# Side-chain variants of a minibinder against a carrier domain

The starting design is a helical minibinder of 64 residues that rests mainly through its second and third helices on the target, a carrier domain-containing protein from Alphaproteobacteria. All structures and binding effects here come from computation rather than measurement.

Target: MTDLTEWACTFVEQIDPSFSVLGKEARLGENLFTSGRLDSMALMNLLLEAEAQFGFTFTPEAFQDRRLQTIRGLAEVVENLKSVA

Starting design: NPLDRRAELGEILREIAELVAAGKETRRIRRQVIRLLKRLLKEAKDPDTRELLREYIRIFEAAP

Modelled complex:
């Protein structure tokens, strides 16, 4: 979980270095899609890469969860997927 | 609200499908998205979710 959030912040910073200007709580809470920080392609890449690297498998319900659009929300969804599995 | 969550996914998928149709995404992400969507279709029980997944699979598979 902590590793995923650090990884995701790095992923976003590589696309938009100005992301690192935000404080930690702001980075975890920003809606990456509606803010314009990531376009649809970048967000999809983030989700696919997270699934590949962090040992979980999205369910249809989890993949539709709008919490996936924030780093904090993604970490919460992933934790739920791991604890149920 | 479950419909709100579905609408947001649909918007993201629609934008990616438009980029795919315009030839503006890599073939790697197209294949990865198709694989994901097919996996999710196997597990989905809600008819609206199943139809959304089928429609996007068709769109992504038809892309150049």
């Amino acid at each position: 979980m902590t590793d995923l959030t650090e990884w995701a912040c790095t992923f976003v910073e590589q696309i938009d270095p100005s992301f690192s200007v935000l404080g930690k709580e702001a980075r975890l809470g920003e809606n990456l899609f509606t803010s314009g920080r990531l376009d649809s392609m970048a967000l999809m890449n983030l989700l696919l890469e997270a699934e590949a690297q962090f040992g979980f498998t999205f369910t249809p319900e989890a993949f539709q969860d709008r919490r996936l659009q924030t780093i904090r929300g993604l970490a919460e969804v992933v934790e739920n997927l791991k604890s149920v599995a | 609200n479950p419909l709100d969550r579905r609408a947001e996914l649909g918007e993201i998928l629609r934008e990616i499908a438009e980029l795919v149709a315009a030839g503006k995404e890599t073939r790697r992400i197209r294949r990865q998205v198709i694989r994901l969507l097919k996996r999710l279709l196997k597990e989905a029980k809600d008819p609206d979710t199943r139809e959304l997944l089928r429609e996007y699979i068709r769109i992504f598979e038809a892309a150049p």

Binder Leu9, Ile12, Ile16, Leu36 and Leu40 cover a hydrophobic surface that includes target Phe33, Met41, Met44, Leu48 and Phe63. The starting design is the current lead until a variant outperforms it. Below, residues belong to the binder unless assigned to the target.

## 1. Ile16→Lys/Glu43→Asn

Ile16 in helix 2 touches target Ser40, Met41 and Met44, and Glu43 in helix 3 touches target Pro60. Predicted engagement is reduced, and the variant cannot be placed reliably. A charge among the methionines is a plausible cause.

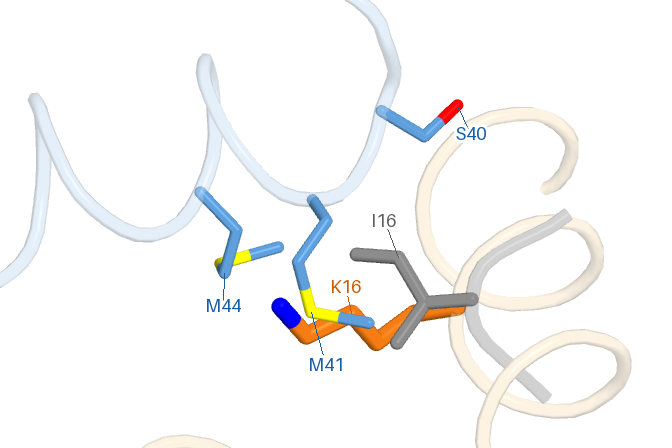
Ile16→Lys overlaid on the lead's pose, with the old side chain gray, the new one orange and target Ser40, Met41 and Met44 blue. These views use one predicted model apiece and draw its polar contacts as dashes; the description keeps to bonds found in a majority of the models.

## 2. Ile16→Val/Glu43→Asp

If the same two side chains are shortened, binding is expected to be comparable, so the lead stays. Both keep their partners, probably because each retains its chemical character.

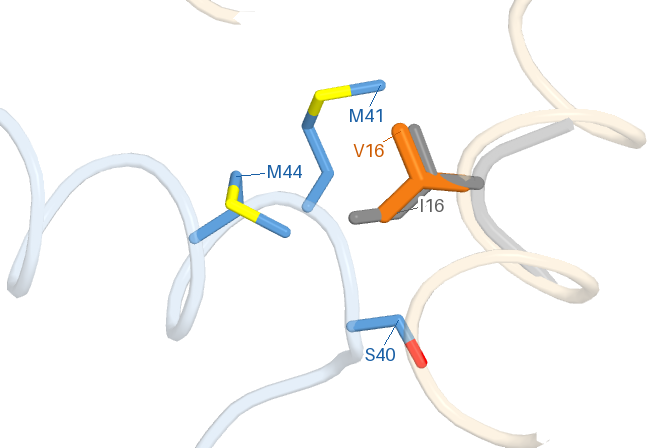
Ile16→Val beside target Ser40, Met41 and Met44.

## 3. Glu25→Lys/Arg39→Tyr

Loop residue Glu25 contacts target Met41, while Arg39 in helix 3 forms a salt bridge with target Glu51 and touches target Thr57. The computed verdict is greatly reduced binding, with no dependable placement. Tyrosine cannot supply the salt bridge, though the charge reversal at position 25 may also matter.

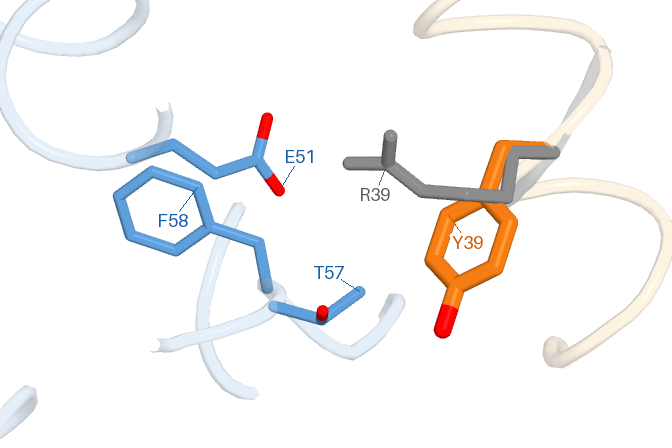
Arg39→Tyr overlaid on the lead's pose near target Glu51, Thr57 and Phe58.

## 4. Leu9→Pro/Arg39→Gln

Leu9 in helix 2 lies against target Phe63 and Gln64, and Arg39 pairs with target Glu51. For predicted binding, these mutations are highly detrimental, leaving the binder's position uncertain. Proline may distort the helix, and glutamine lacks arginine's charge.

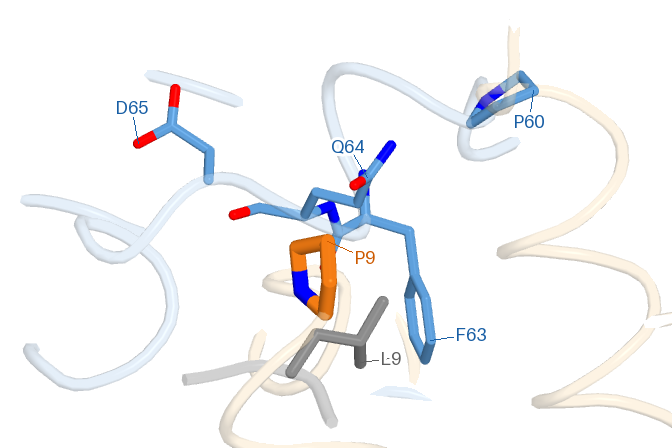
Leu9→Pro overlaid on the lead's pose near target Phe63 and Gln64.

## 5. Arg6→Lys/Leu9→Asp

Arg6 in helix 1 only grazes target Gln64, whereas Leu9 covers target Phe63. Incorporating both mutations is predicted to reduce affinity sharply, and no clear binding mode emerges. A carboxylate against an aromatic ring is a likelier cause than the conservative lysine.

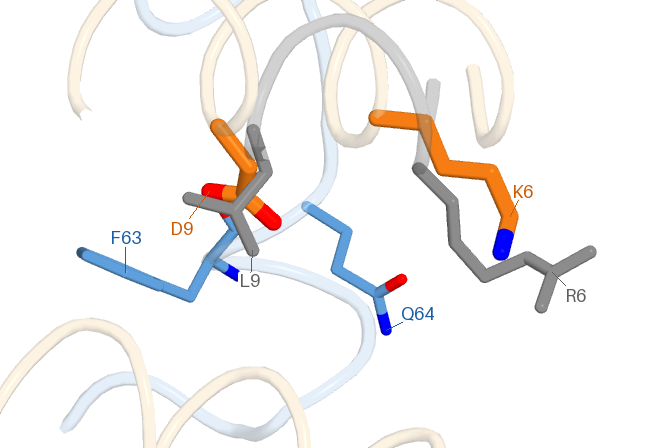
Arg6→Lys/Leu9→Asp overlaid on the lead's pose near target Phe63 and Gln64.

## 6. Glu15→Ser

Glu15 in helix 2 leans on target Ser40 and hydrogen-bonds to it. Modelled engagement with serine is comparable to that of the current lead, which is retained. The packing goes but the hydrogen bond survives, suggesting that a small polar residue suffices.

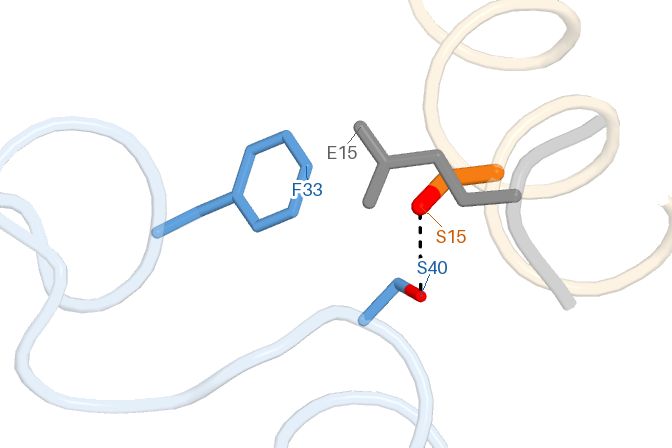
Glu15→Ser beside target Phe33 and Ser40.

## 7. Asn1→Trp/Glu25→Trp

Terminal Asn1 has no stable partner, and Glu25 touches target Met41. If both become tryptophan, binding is expected to be far poorer. The variant has no reliable placement, so contacts cannot explain the loss.

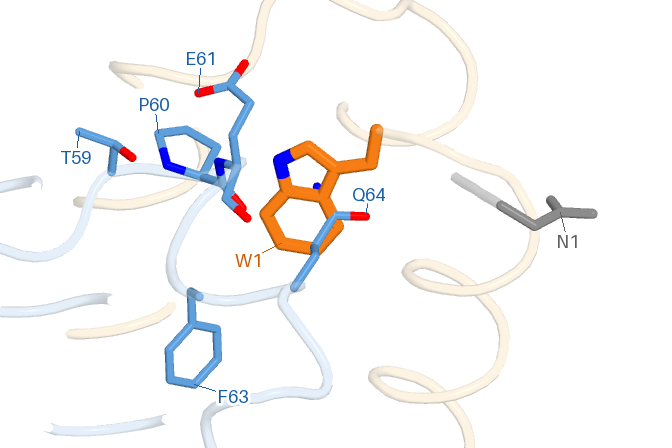
Asn1→Trp overlaid on the lead's pose, with target Pro60, Glu61 and Gln64.

## 8. Ala7→Phe/Glu8→Leu

Loop residue Ala7 makes no lasting contact, and Glu8 in helix 2 touches target Arg66. The verdict is improved predicted binding, and this variant becomes the current lead. Phe7 meets target Gln64, while Leu8 reaches target Phe33, Arg66 and Gln69. Broader nonpolar coverage probably helps, though neither mutation is tested alone.

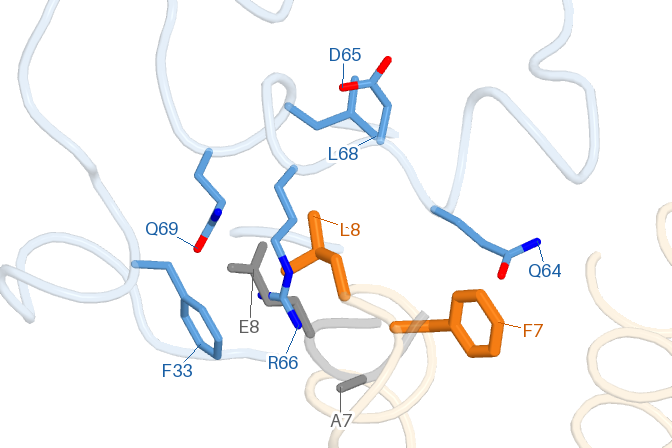
Ala7→Phe/Glu8→Leu beside target Phe33, Gln64, Arg66 and Gln69.

## 9. Thr49→Tyr

Thr49 in helix 4 hydrogen-bonds to target Gln64. As far as modelled binding goes, tyrosine is highly beneficial and is carried forward. It lies against target Pro60 and Gln64 and hydrogen-bonds to that proline's backbone. The ring appears to add packing while extending a hydroxyl to a carbonyl beyond threonine's reach.

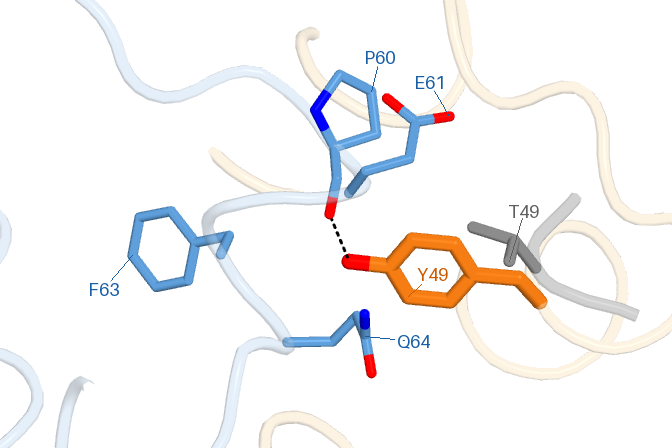
Thr49→Tyr beside target Pro60 and Gln64.

## 10. Glu25→Tyr/Arg39→Met

In the current lead, Glu25 skims target Met41, and Arg39 bonds to both target Glu51 and the backbone of target Phe58. Incorporating the pair greatly reduces predicted affinity and leaves the complex poorly defined. Methionine can replace neither polar interaction, and a bulky residue 25 may add to the cost.

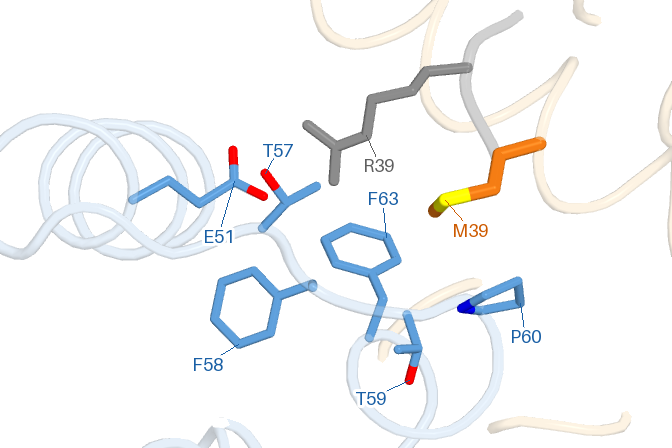
Arg39→Met beside target Glu51, Thr57 and Phe58.

## 11. Glu25→Val/Ile29→Glu

Ile29 in helix 3 rests on target Met41, which Glu25 hardly reaches. Computed engagement improves, making this variant the current lead. Both new residues contact target Met41, and Glu29 adds a hydrogen bond to target Asn45. Exchanging the polar and nonpolar positions seems to match this patch better.

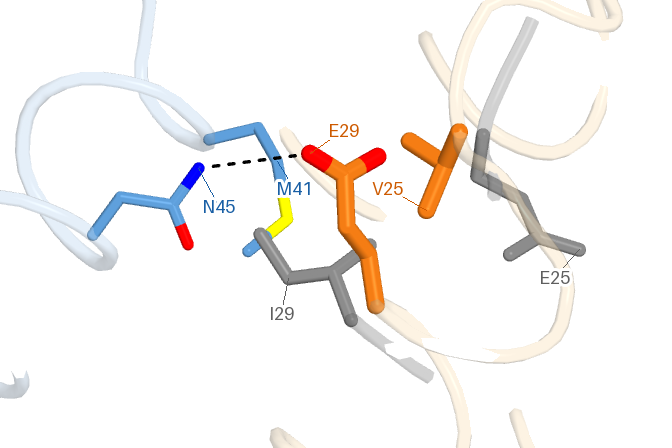
Glu25→Val/Ile29→Glu beside target Met41 and Asn45.

## 12. Glu11→Asp/Leu19→Tyr

In helix 2, Glu11 touches target Phe33 and forms a salt bridge with target Arg66, while Leu19 meets target Asp39. If both are mutated, binding is expected to be poorer. Tyr19 keeps its partner, and Asp11 keeps the bridge but loses the ring contact. Aspartate may be too short to do both jobs, although tyrosine could share the blame.

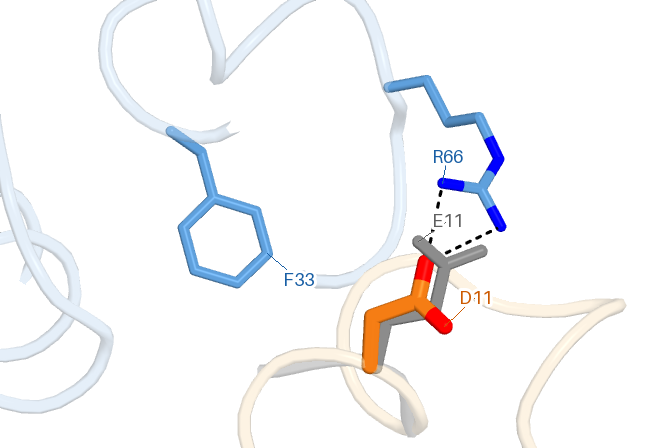
Glu11→Asp beside target Phe33 and Arg66.

## 13. Arg6→Lys/Glu29→Ile

Arg6 now brushes target Arg66, and Glu29 engages target Met41 and Asn45. The computed verdict on this step is reduced binding. Ile29 cannot form the hydrogen bond, and its packing against target Met41 fades, as does that of Val25 and Val33. Lys6 remains peripheral, making position 29 the likelier cause.

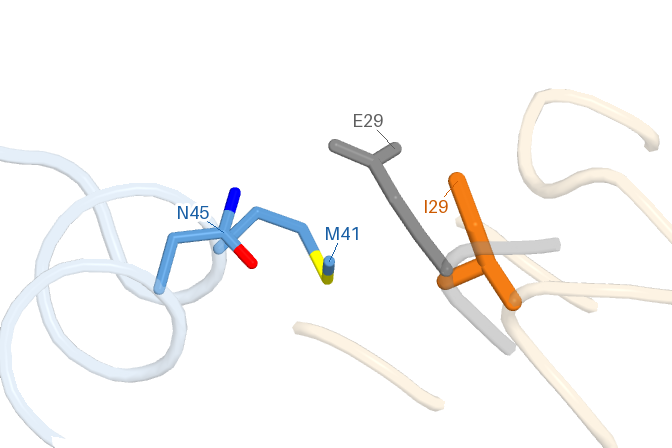
Glu29→Ile beside target Met41 and Asn45.

## 14. Ile12→Gly/Arg39→Lys

Ile12 in helix 2 sits against target Phe33 and Leu43, and Arg39 holds target Glu51 and Phe58. For predicted binding, the pair is severely detrimental. Neither replacement keeps those contacts. Glycine probably leaves a cavity and loosens the helix, while lysine's charge apparently cannot reproduce arginine's bonding geometry.

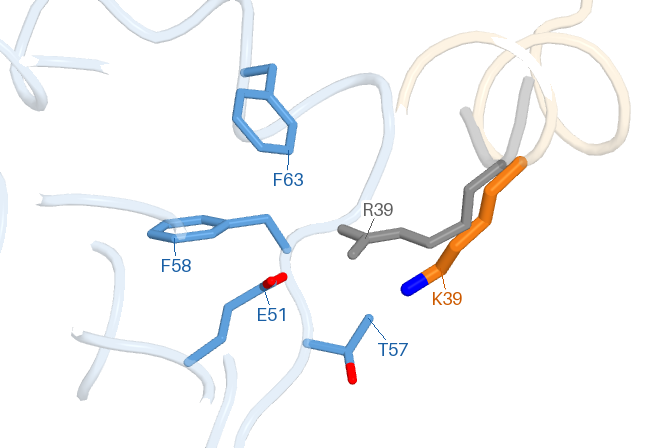
Arg39→Lys beside target Glu51, Thr57 and Phe58.

## 15. Phe7→Glu/Arg39→His

Phe7 touches target Gln64, while Arg39 links target Glu51 and Phe58. Incorporating these mutations is predicted to reduce affinity. Glu7 still meets target Gln64, but His39 merely rests on target Thr57, so the missing arginine bonds are the more evident explanation.

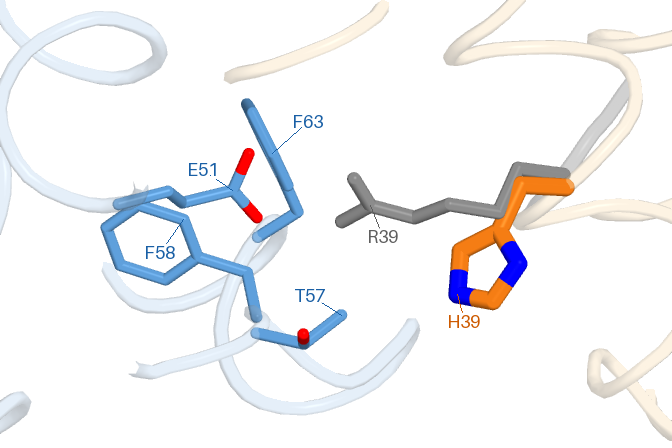
Arg39→His beside target Glu51, Thr57 and Phe58.

## 16. Leu40→Phe

Leu40 in helix 3 contacts target Pro60 and Phe63. Modelled engagement with phenylalanine is comparable, and the lead keeps leucine. The ring also reaches target Phe58 and Thr59, but losses elsewhere, including Leu8's contact with target Phe33, may offset that gain.

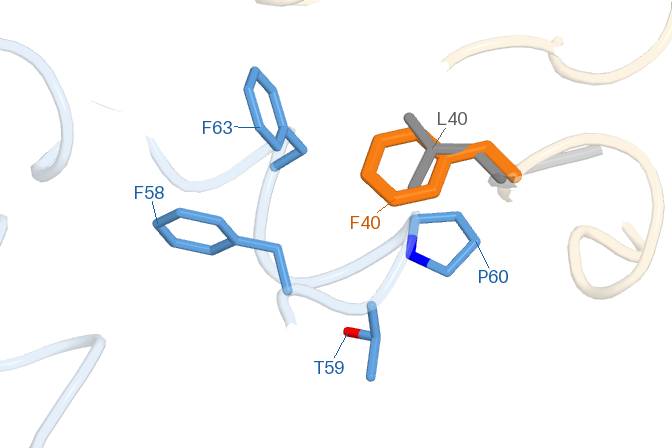
Leu40→Phe beside target Phe58, Thr59, Pro60 and Phe63.

## 17. Leu36→Asp/Glu43→Asp

Leu36 in helix 3 nestles among target Met44, Leu48 and Phe63, and Glu43 touches target Pro60. If both become aspartate, binding is expected to be much poorer. Asp36 retains only target Leu48, and Asp43 disengages. Because Asp43 is tolerated in step 2, burying a charge at position 36 is the probable cause.

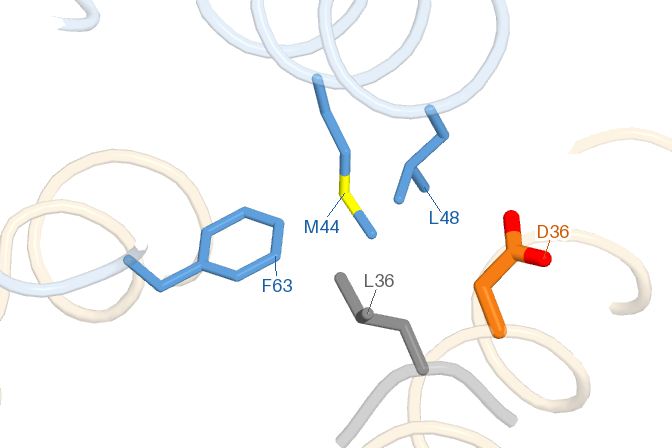
Leu36→Asp beside target Met44, Leu48 and Phe63.

## 18. Ile16→Tyr/Tyr49→Asn

Ile16 contacts target Ser40, Met41 and Met44, and Tyr49 covers target Pro60 and Gln64. The verdict is greatly reduced predicted binding. Tyr16 gains a backbone hydrogen bond with target Ser40 but loses target Met44, and Asn49 only hydrogen-bonds to target Gln64. Step 9 suggests that removing the ring at position 49 is costly, and Tyr16 may also fit poorly.

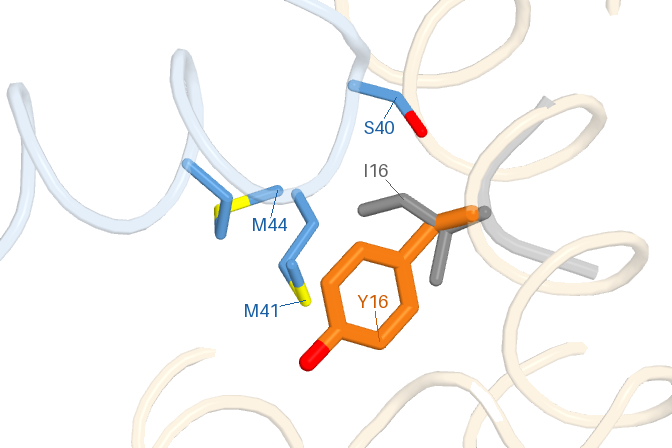
Ile16→Tyr beside target Ser40, Met41 and Met44.

## What the predictions favor

The best design is the step 11 variant, which carries Ala7→Phe/Glu8→Leu/Glu25→Val/Ile29→Glu/Thr49→Tyr. It is predicted to bind far better than the start, through a confidently modelled interface.

Final design: NPLDRRFLLGEILREIAELVAAGKVTRRERRQVIRLLKRLLKEAKDPDYRELLREYIRIFEAAP

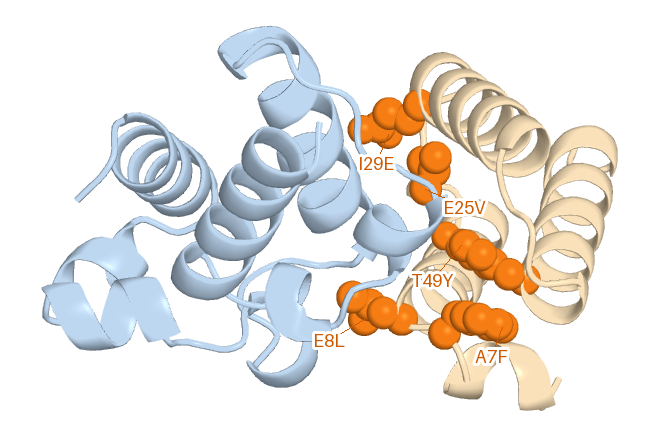
The final complex, with the target pale blue, the binder pale orange and side chains that differ from the start as orange spheres.

The predictions favor hydrophobic side chains at binder positions 9, 12, 16, 36 and 40, facing the target's methionines, leucines and phenylalanines. Valine is tolerated at 16 and phenylalanine at 40. Tyrosine at 49, over target Pro60, gives the clearest individual gain, while Phe7/Leu8 and Val25/Glu29 are favored as pairs.

Around this core, the preferred polar contacts join Arg39 to target Glu51 and Phe58, Glu29 to target Asn45, and Glu11 to target Arg66. Either glutamate or serine at 15 serves target Ser40. Every variant lacking Arg39 fares worse, although each carries a second mutation. With the same caveat, the predictions argue against charges at 9, 16 or 36, proline at 9, glycine at 12, and lysine or large aromatics at 25.